# Computed Interface Study of a Two-Helix Minibinder against an ArsF Family Protein

The target is a nitrophenyl compound nitroreductase subunit ArsF family protein from Phaeodactylibacter. Everything reported here, structures and outcomes alike, is computed, and no experiment has checked it.

Target sequence: MKYLSNLFAITLLFGFSACNSNAQTNSEANTQKAAVVEVIDFHNTHRCMTCQTIEDKTKAALQEKFPEAIAEGKLVFKTVNVDLEENYDIAADFEAAGTALFVHTRKNATSQKTDLTNFAFMNATSDNGKFETGLIEEVEKALQKL

Binder at the start: DLEIILKTLIFIYKFLLSLYKYVSIKLKKNGGNKELKKLRKYLFKAMHKVTLYYREYYFIYYQKKQQ

## The end of helix 2 and the middle of both helices

Round 1 makes two edits near the end of the binder's helix 2: valine in place of Phe59 and tryptophan in place of Tyr62. In the starting design, both aromatic residues pack against the target's Met122. Incorporating the pair is predicted to reduce affinity, so the starting design remains the current lead. Trp62 still packs on Met122, but Val59 makes no lasting contact and the binder shifts in its pose. Valine's small side chain probably fills too little of the space the phenyl ring held, although the two edits are not separated.

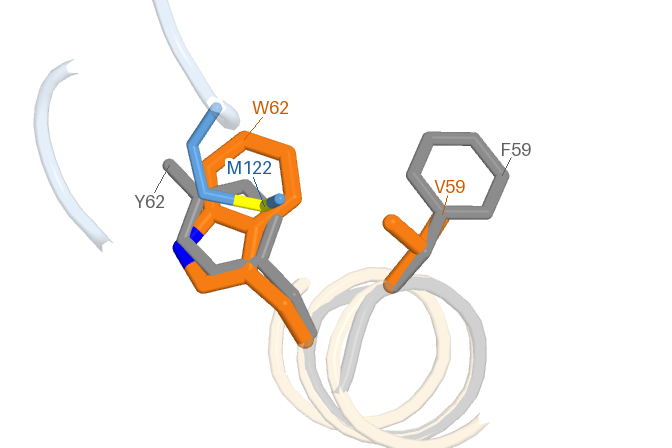
Valine in place of Phe59 and tryptophan in place of Tyr62, near the target's Met122, with the old side chains gray, the new ones orange and the target's residues blue. Dashes in these pictures mark polar contacts in a single prediction; the discussion ignores those that don't recur across predictions.

Round 2 pairs alanine in place of Ser24, on helix 1, with glutamine in place of His48, on helix 2. Ser24 has no steady contact with the target, while the side chain of His48 hydrogen-bonds to the backbone of the target's Ala97. With both edits, this binder is predicted to grip the target better, and it becomes the current lead. Gln48 now hydrogen-bonds to the target's Asp83 and packs on Ala97, while Ala24 only grazes Asp89. The pose also shifts, and the binder's Lys41 forms a salt bridge with the target's Glu85. A plausible reason is that more of the binder's polar and charged groups now meet acidic partners, but the gain belongs to the pair.

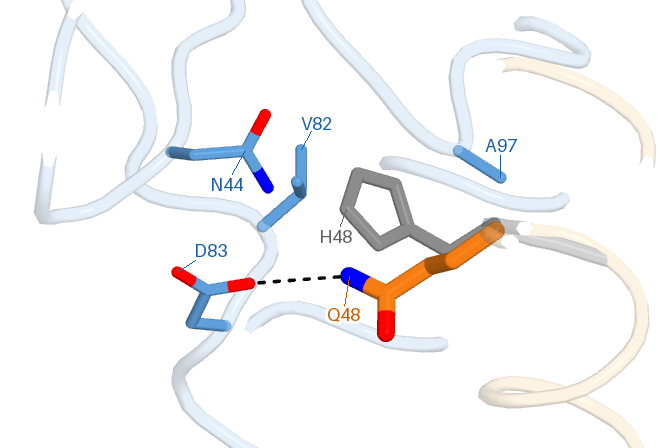
Glutamine in place of His48, with the target's Asn44, Val82, Asp83 and Ala97.

Round 3 tests a single edit on helix 2, asparagine in place of Tyr58. The tyrosine packs on the target's Asn118 and Met122. The edited design is probably a much worse binder, and the current lead stays as it was. Asn58 has only a slight contact with Asn118 and none with Met122. The pose moves, and the binder's Leu17 and Tyr13 lose contacts with the target's loop around Glu95 and Ala97. Asparagine is small and polar, so it likely cannot replace an aromatic ring beside Met122.

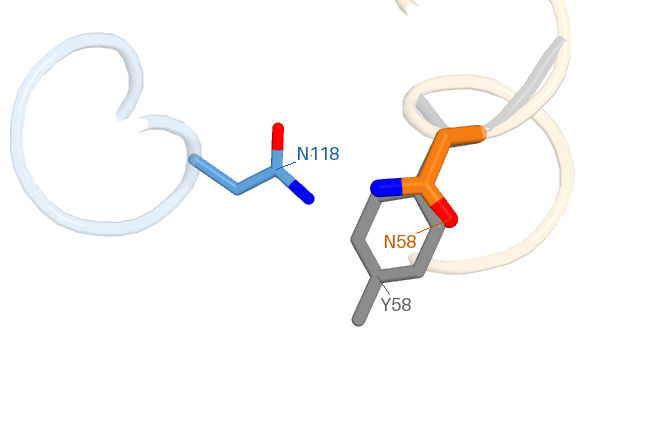
Asparagine in place of Tyr58, beside the target's Asn118.

Round 4 combines asparagine in place of Ser18, on helix 1, with tyrosine in place of Arg55, on helix 2. Ser18 packs on the target's Phe14; Arg55 hydrogen-bonds to the target's Asn118 and packs on Phe121. Incorporating these edits is predicted to reduce affinity sharply, and the current lead is kept. Tyr55 retains both of the arginine's contacts and adds packing on Thr117, whereas Asn18 touches nothing steadily. The binder's Tyr13 also stops packing on the target's Ala97 as the pose shifts. These contacts do not clearly explain so large a drop, or show which edit causes it.

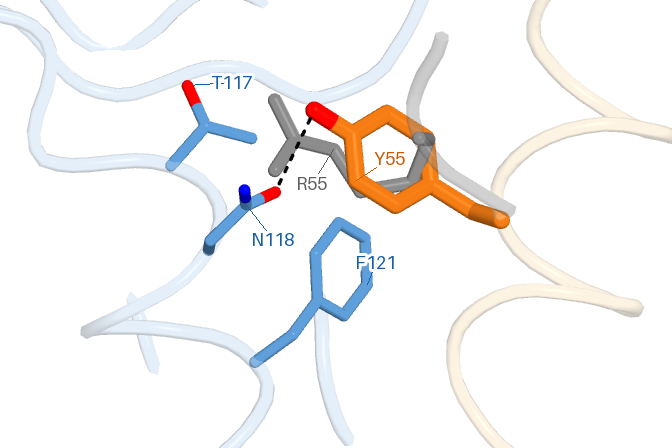
Tyrosine in place of Arg55, with the target's Thr117, Asn118 and Phe121.

## The second half of helix 2

Round 5 changes two neighbors on helix 2: phenylalanine in place of Tyr58 and methionine in place of Phe59. Tyr58 packs on the target's Asn118 and Met122, while Phe59 makes only light contact with Met122. With this pair, the binder is predicted to hold the target better, and the design becomes the current lead. Phe58 keeps both of the tyrosine's contacts, and Met59 packs on the target's Phe121. In the shifted pose, the binder's Arg40 also forms a salt bridge with the target's Asp89. Better use of greasy surface at position 59 may contribute, but the pair cannot be split.

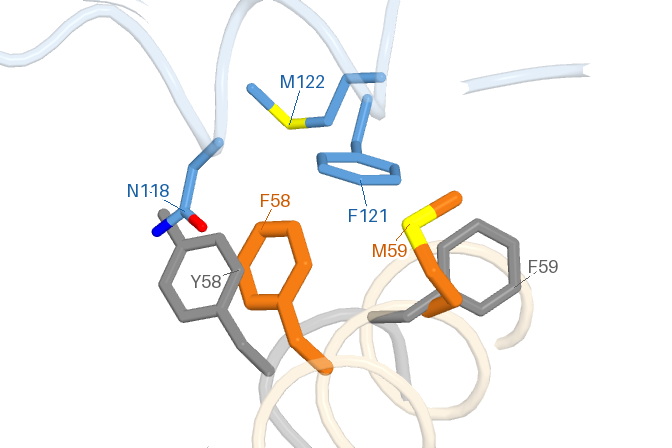
Phenylalanine in place of Tyr58 and methionine in place of Phe59, with the target's Asn118, Phe121 and Met122.

Round 6 returns to the same position with alanine in place of Phe58, whose ring packs on the target's Asn118 and Met122. This is probably a worse binder, so the edit is not carried forward. Ala58 makes no steady contact. The binder's Gln66 gains packing on Met122, but the salt bridge between Arg40 and the target's Asp89 disappears as the pose shifts. The likely cause is lost size, since alanine has almost no side chain to fill the space.

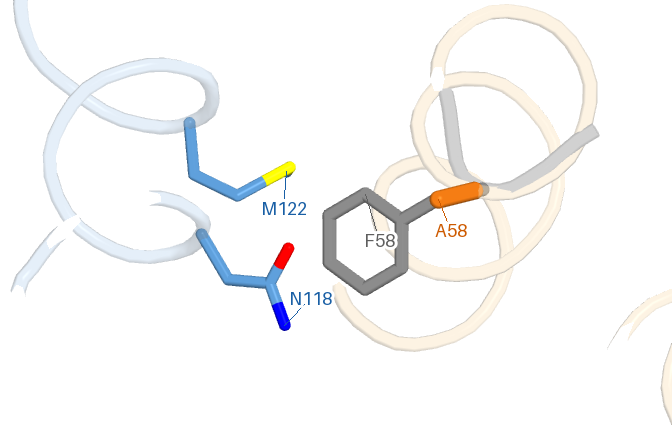
Alanine in place of Phe58, near the target's Asn118 and Met122.

Round 7 places valine in place of Tyr54 and leucine in place of Tyr62, both on helix 2. Tyr54 hydrogen-bonds to the target's Asn118, and Tyr62 packs on Met122. Incorporating both edits is predicted to reduce affinity by a wide margin, and the current lead is unchanged. Leu62 still packs on Met122, but Val54 has no steady contact, and the binder's Arg55 also loses its hydrogen bond to Asn118. Valine cannot hydrogen-bond through its side chain, which probably matters here, though the leucine's share remains unknown.

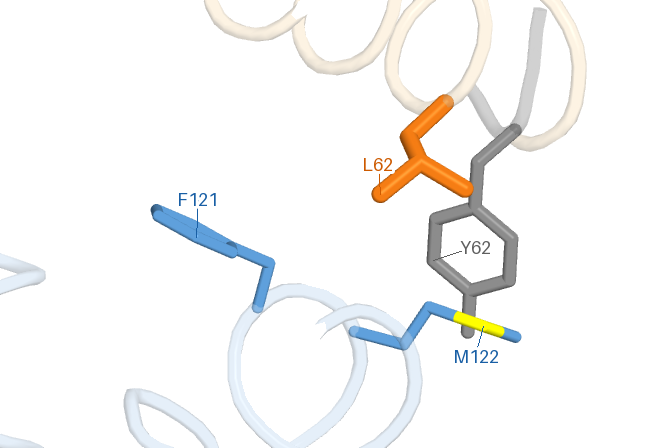
Leucine in place of Tyr62, with the target's Phe121 and Met122.

## The middle of helix 2 and the face of helix 1

Round 8 puts leucine in place of both Phe44 and Met47, on helix 2. Phe44 packs on the target's Val82, Tyr88, Ala91 and Ala97; Met47 makes slight contact with Ala92 and Ala97. With the two leucines, this binder is predicted to grip the target far worse, and the current lead holds. Leu44 packs only on Tyr88, and Leu47 just reaches Ala97. The pose shifts, and the binder's Tyr13, Leu17 and Tyr20 each lose packing on the target. That loosened hold along helix 1 may explain much of the drop, but neither leucine can be blamed alone.

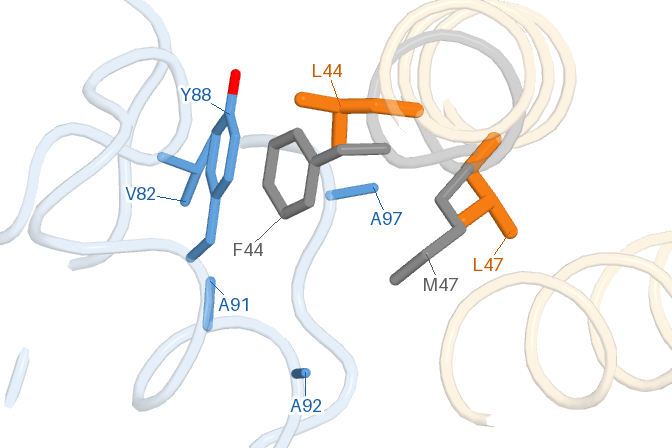
Leucine in place of Phe44 and Met47, with the target's Val82, Tyr88, Ala91, Ala92 and Ala97.

Round 9 joins phenylalanine in place of Leu17, on helix 1, with glutamine in place of Met59, on helix 2. Leu17 packs on the target's Ala92 and Glu95, and Met59 packs on Phe121. The double edit is probably a much worse binder, and it is set aside. Both new residues keep the packing of the old ones, although the pose shifts and the binder's Lys41 no longer packs on the target's Glu85. Polar glutamine may suit greasy Phe121 less well than methionine does, but the contacts do not account for the size of the loss.

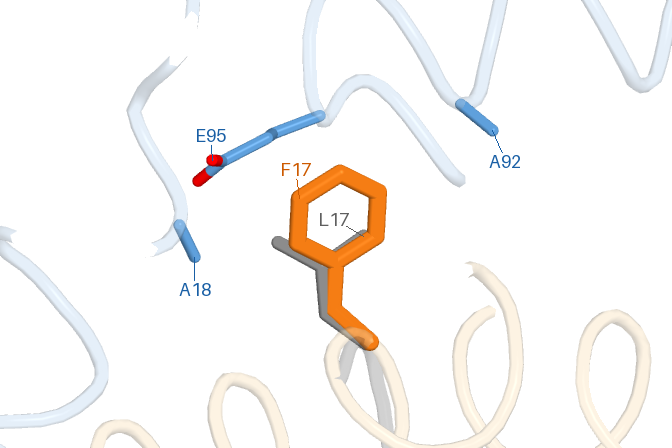
Phenylalanine in place of Leu17, with the target's Ala18, Ala92 and Glu95.

Round 10 edits helix 1 twice: arginine in place of Lys21 and phenylalanine in place of Ile25. Lys21 lightly touches the target's Ala92, and Ile25 has no steady contact. Incorporating the pair is predicted to leave affinity about the same, so the current lead stays. Arg21 forms a salt bridge with the target's Glu95, and its side chain hydrogen-bonds to the backbone of Ala92; Phe25 still touches nothing steadily. Both lysine and arginine are positively charged, which may be why the swap matters little despite the added contacts.

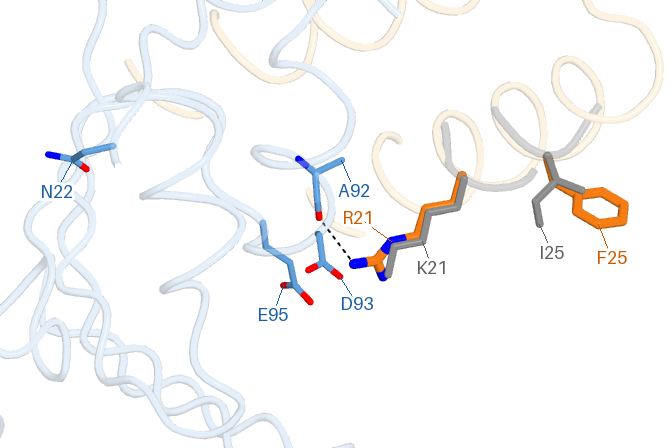
Arginine in place of Lys21 and phenylalanine in place of Ile25, with the target's Asn22, Ala92, Asp93 and Glu95.

Round 11 makes one edit on helix 1, phenylalanine in place of Tyr13. The tyrosine packs on the target's Glu95 and Ala97, and its side chain hydrogen-bonds to the backbone of Glu95. With this edit, the binder is predicted to grip the target better, and it becomes the current lead. Phe13 keeps the packing on both residues and gives up the hydrogen bond. A likely reason is that the ring does most of the work here, while burying the polar hydroxyl carries a cost.

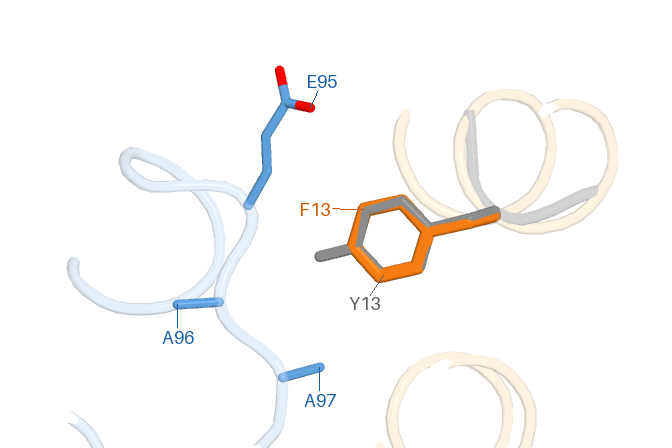
Phenylalanine in place of Tyr13, with the target's Glu95, Ala96 and Ala97.

## Contacts across both helices

Round 12 tries tryptophan in place of Phe44, which packs on the target's Val82, Tyr88, Ala91 and Ala97. It is probably a neutral change, and the current lead is retained. Trp44 packs on more of the alanines, and its side chain hydrogen-bonds to the backbone of Val82. Elsewhere, the binder's Gln48 loses its own hydrogen bond to that backbone, and Tyr54 loses its bond to the target's Asn118. The larger ring's gains are plausibly offset by these losses.

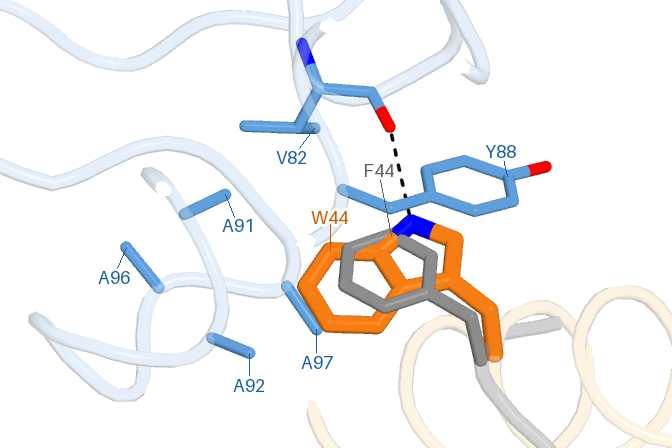
Tryptophan in place of Phe44, with the target's Val82, Tyr88, Ala91, Ala92, Ala96 and Ala97.

Round 13 combines tyrosine in place of Leu2, at the start of helix 1, with isoleucine in place of Tyr62, near the end of helix 2. Leu2 has no steady contact, and Tyr62 packs on the target's Met122. Incorporating both is predicted not to alter affinity appreciably, and the current lead remains. Tyr2 also finds no steady contact, while Ile62 packs on Met122 as the tyrosine did. A greasy side chain without a ring seems sufficient beside this methionine.

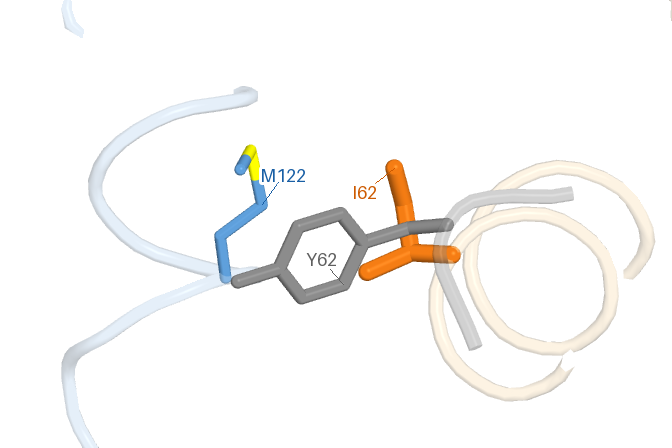
Isoleucine in place of Tyr62, beside the target's Met122.

Round 14 sets tyrosine in place of Lys41, on helix 2. The lysine packs on the target's Glu85 and Tyr88 and forms a salt bridge with Glu85. With this edit, the binder is predicted to grip the target about as well as before, so the current lead is kept. Tyr41 packs on the same two residues but has no charge for the salt bridge. Its aromatic surface may make up for that loss.

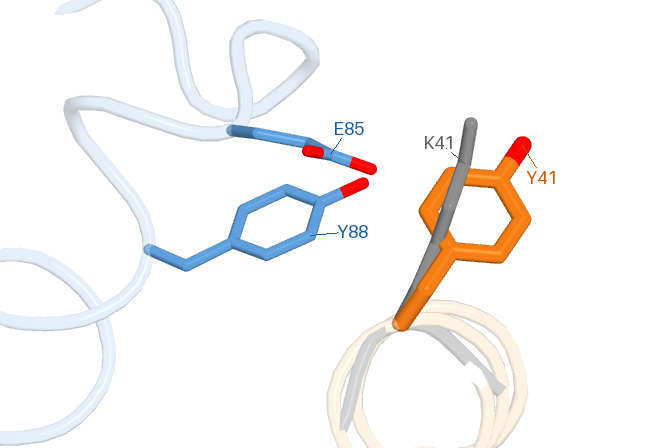
Tyrosine in place of Lys41, with the target's Glu85 and Tyr88.

Round 15 trims two side chains: valine in place of Leu17, on helix 1, and serine in place of Thr51, on helix 2. Leu17 packs on the target's Ala92 and Glu95, and Thr51 packs on Ala97. The result is probably a neutral change, and the current lead stands. Val17 keeps Glu95 but loses Ala92, while Ser51 still packs on Ala97. The binder's Met47 now packs on both alanines, which may compensate for the smaller side chains.

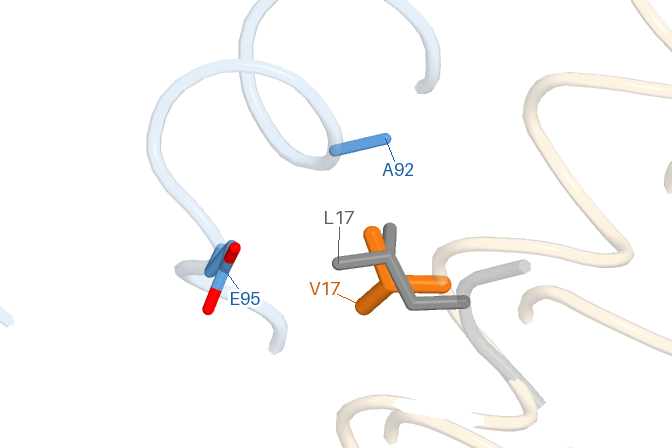
Valine in place of Leu17, with the target's Ala92 and Glu95.

Round 16 places methionine in place of Phe44, which packs on the target's Val82, Tyr88, Ala91 and Ala97. Incorporating it is predicted to leave affinity about the same, and the current lead does not change. Met44 packs only on Tyr88. The pose shifts, and the binder loses the salt bridge from Arg40 to the target's Asp89 and the hydrogen bond from Gln48 to Asp83. The contacts alone would suggest a weaker design, so they do not explain the neutral result.

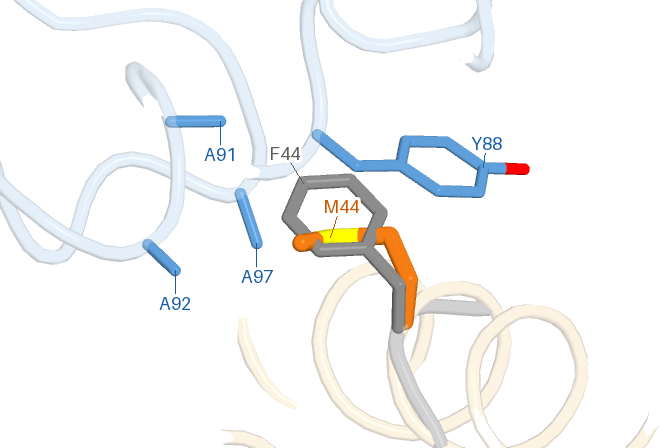
Methionine in place of Phe44, with the target's Tyr88, Ala91, Ala92 and Ala97.

Round 17 puts leucine in place of Phe58, which packs on the target's Asn118 and Met122. With this edit, the binder is predicted to hold the target worse, and the current lead is left alone. Leu58 has only a faint contact with Asn118 and loses Met122. The pose shifts, and the binder's Tyr54 loses its hydrogen bond to Asn118. Leucine is greasy but lacks a ring, so aromatic surface probably matters at this position.

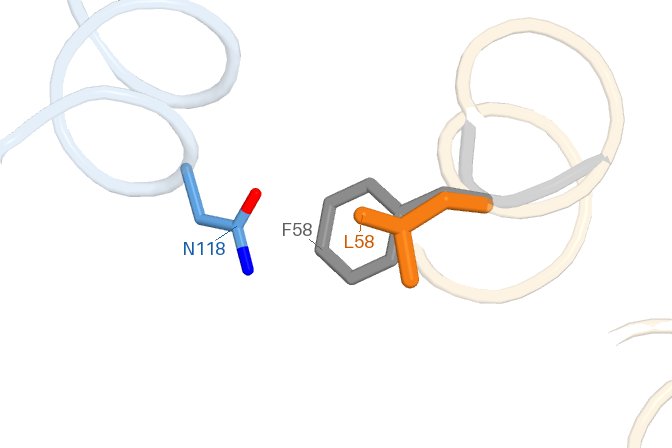
Leucine in place of Phe58, near the target's Asn118.

Round 18 adds a hydroxyl on each helix: tyrosine in place of Phe13 and of Phe44. Phe13 packs on the target's Glu95 and Ala97; Phe44 packs on Val82, Tyr88, Ala91 and Ala97. The double edit is probably a worse binder, and the current lead persists. Tyr13 loses Ala97. Tyr44 keeps its packing, and its side chain hydrogen-bonds to the backbone of Val82, but the binder's Lys41 loses its salt bridge with the target's Glu85. The extra polar groups may cost more than they return, though their effects are not separated.

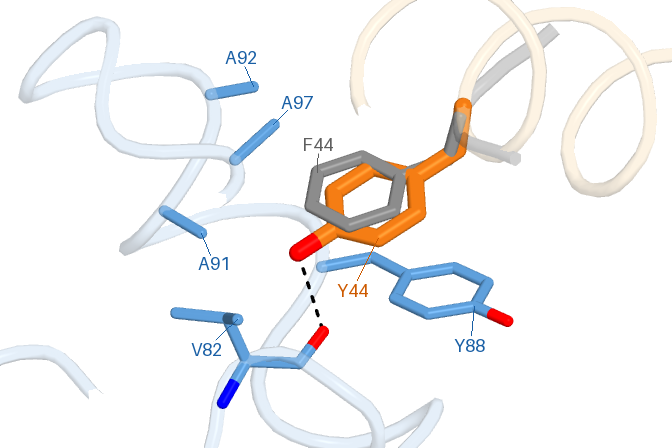
Tyrosine in place of Phe44, with the target's Val82, Tyr88, Ala91, Ala92 and Ala97.

Round 19 pairs tyrosine in place of Thr51 with isoleucine in place of Tyr62, both on helix 2. Thr51 packs on the target's Ala97, and Tyr62 packs on Met122. Incorporating both is predicted to leave affinity about the same, so the current lead is again unchanged. Tyr51 packs on Ala96, Ala97, Gly98 and Thr99, and its side chain hydrogen-bonds to the backbone of Thr99. Ile62 still packs on Met122. Why the broader contact at position 51 brings no predicted gain is not clear from the contacts.

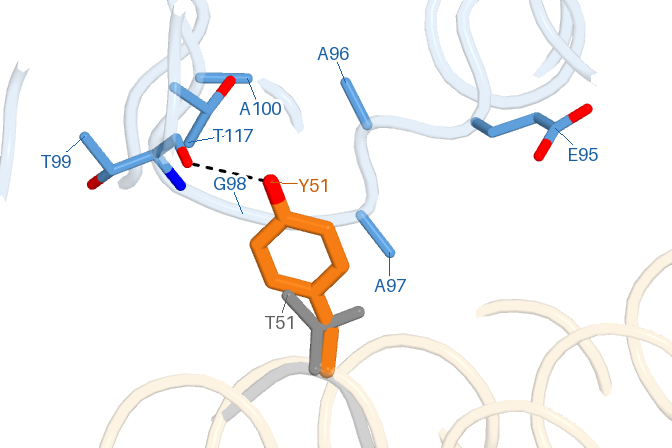
Tyrosine in place of Thr51, with the target's Glu95, Ala96, Ala97, Gly98, Thr99, Ala100 and Thr117.

## The final design and what the target favors

The best design overall is the one set in round 11. It carries phenylalanine at 13, alanine at 24, glutamine at 48, phenylalanine at 58 and methionine at 59, and it is predicted to bind far better than the starting design.

Final binder: DLEIILKTLIFIFKFLLSLYKYVAIKLKKNGGNKELKKLRKYLFKAMQKVTLYYREYFMIYYQKKQQ

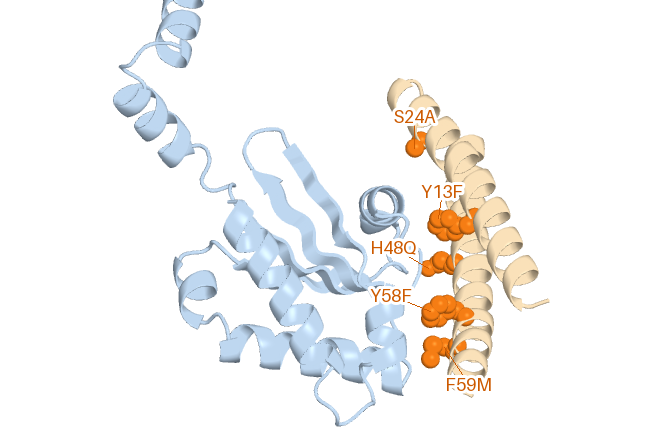
The whole final complex, with the target pale blue, the binder pale orange and the side chains that differ from the start shown as orange spheres.

The predictions favor a binder that lays greasy and aromatic side chains over the target's helices and the loop around Glu95 and Ala97, with polar and charged groups placed to meet its acidic residues.

Position 58 gives the clearest lesson. It favors an aromatic ring against the target's Asn118 and Met122; asparagine, alanine and leucine all fare worse there. Position 13 favors phenylalanine over tyrosine, and the round that restores the tyrosine, alongside another edit, also does worse.

Position 44 is more forgiving. Tryptophan and methionine are each about as good as phenylalanine, while leucine and tyrosine appear only in losing pairs. Position 62 accepts isoleucine in place of tyrosine, so greasy contact with the target's Met122 seems to be enough. At position 59, methionine belongs to a winning pair, while valine and glutamine belong to losing ones.

Among the polar positions, glutamine at 48 arrives with a predicted gain, facing the target's Asp83 and Ala97, though alanine at 24 comes with it. Lysine at 41 can pair with the target's Glu85, but tyrosine serves about equally well. Keeping Tyr54 and Arg55, which both hydrogen-bond to the target's Asn118, looks prudent, since the pairs that replace either one lose heavily.

What to avoid, on these predictions, is a small or polar side chain at position 58. Extra contacts are also a poor guide by themselves: the edits at positions 21 and 51 add several without any predicted gain.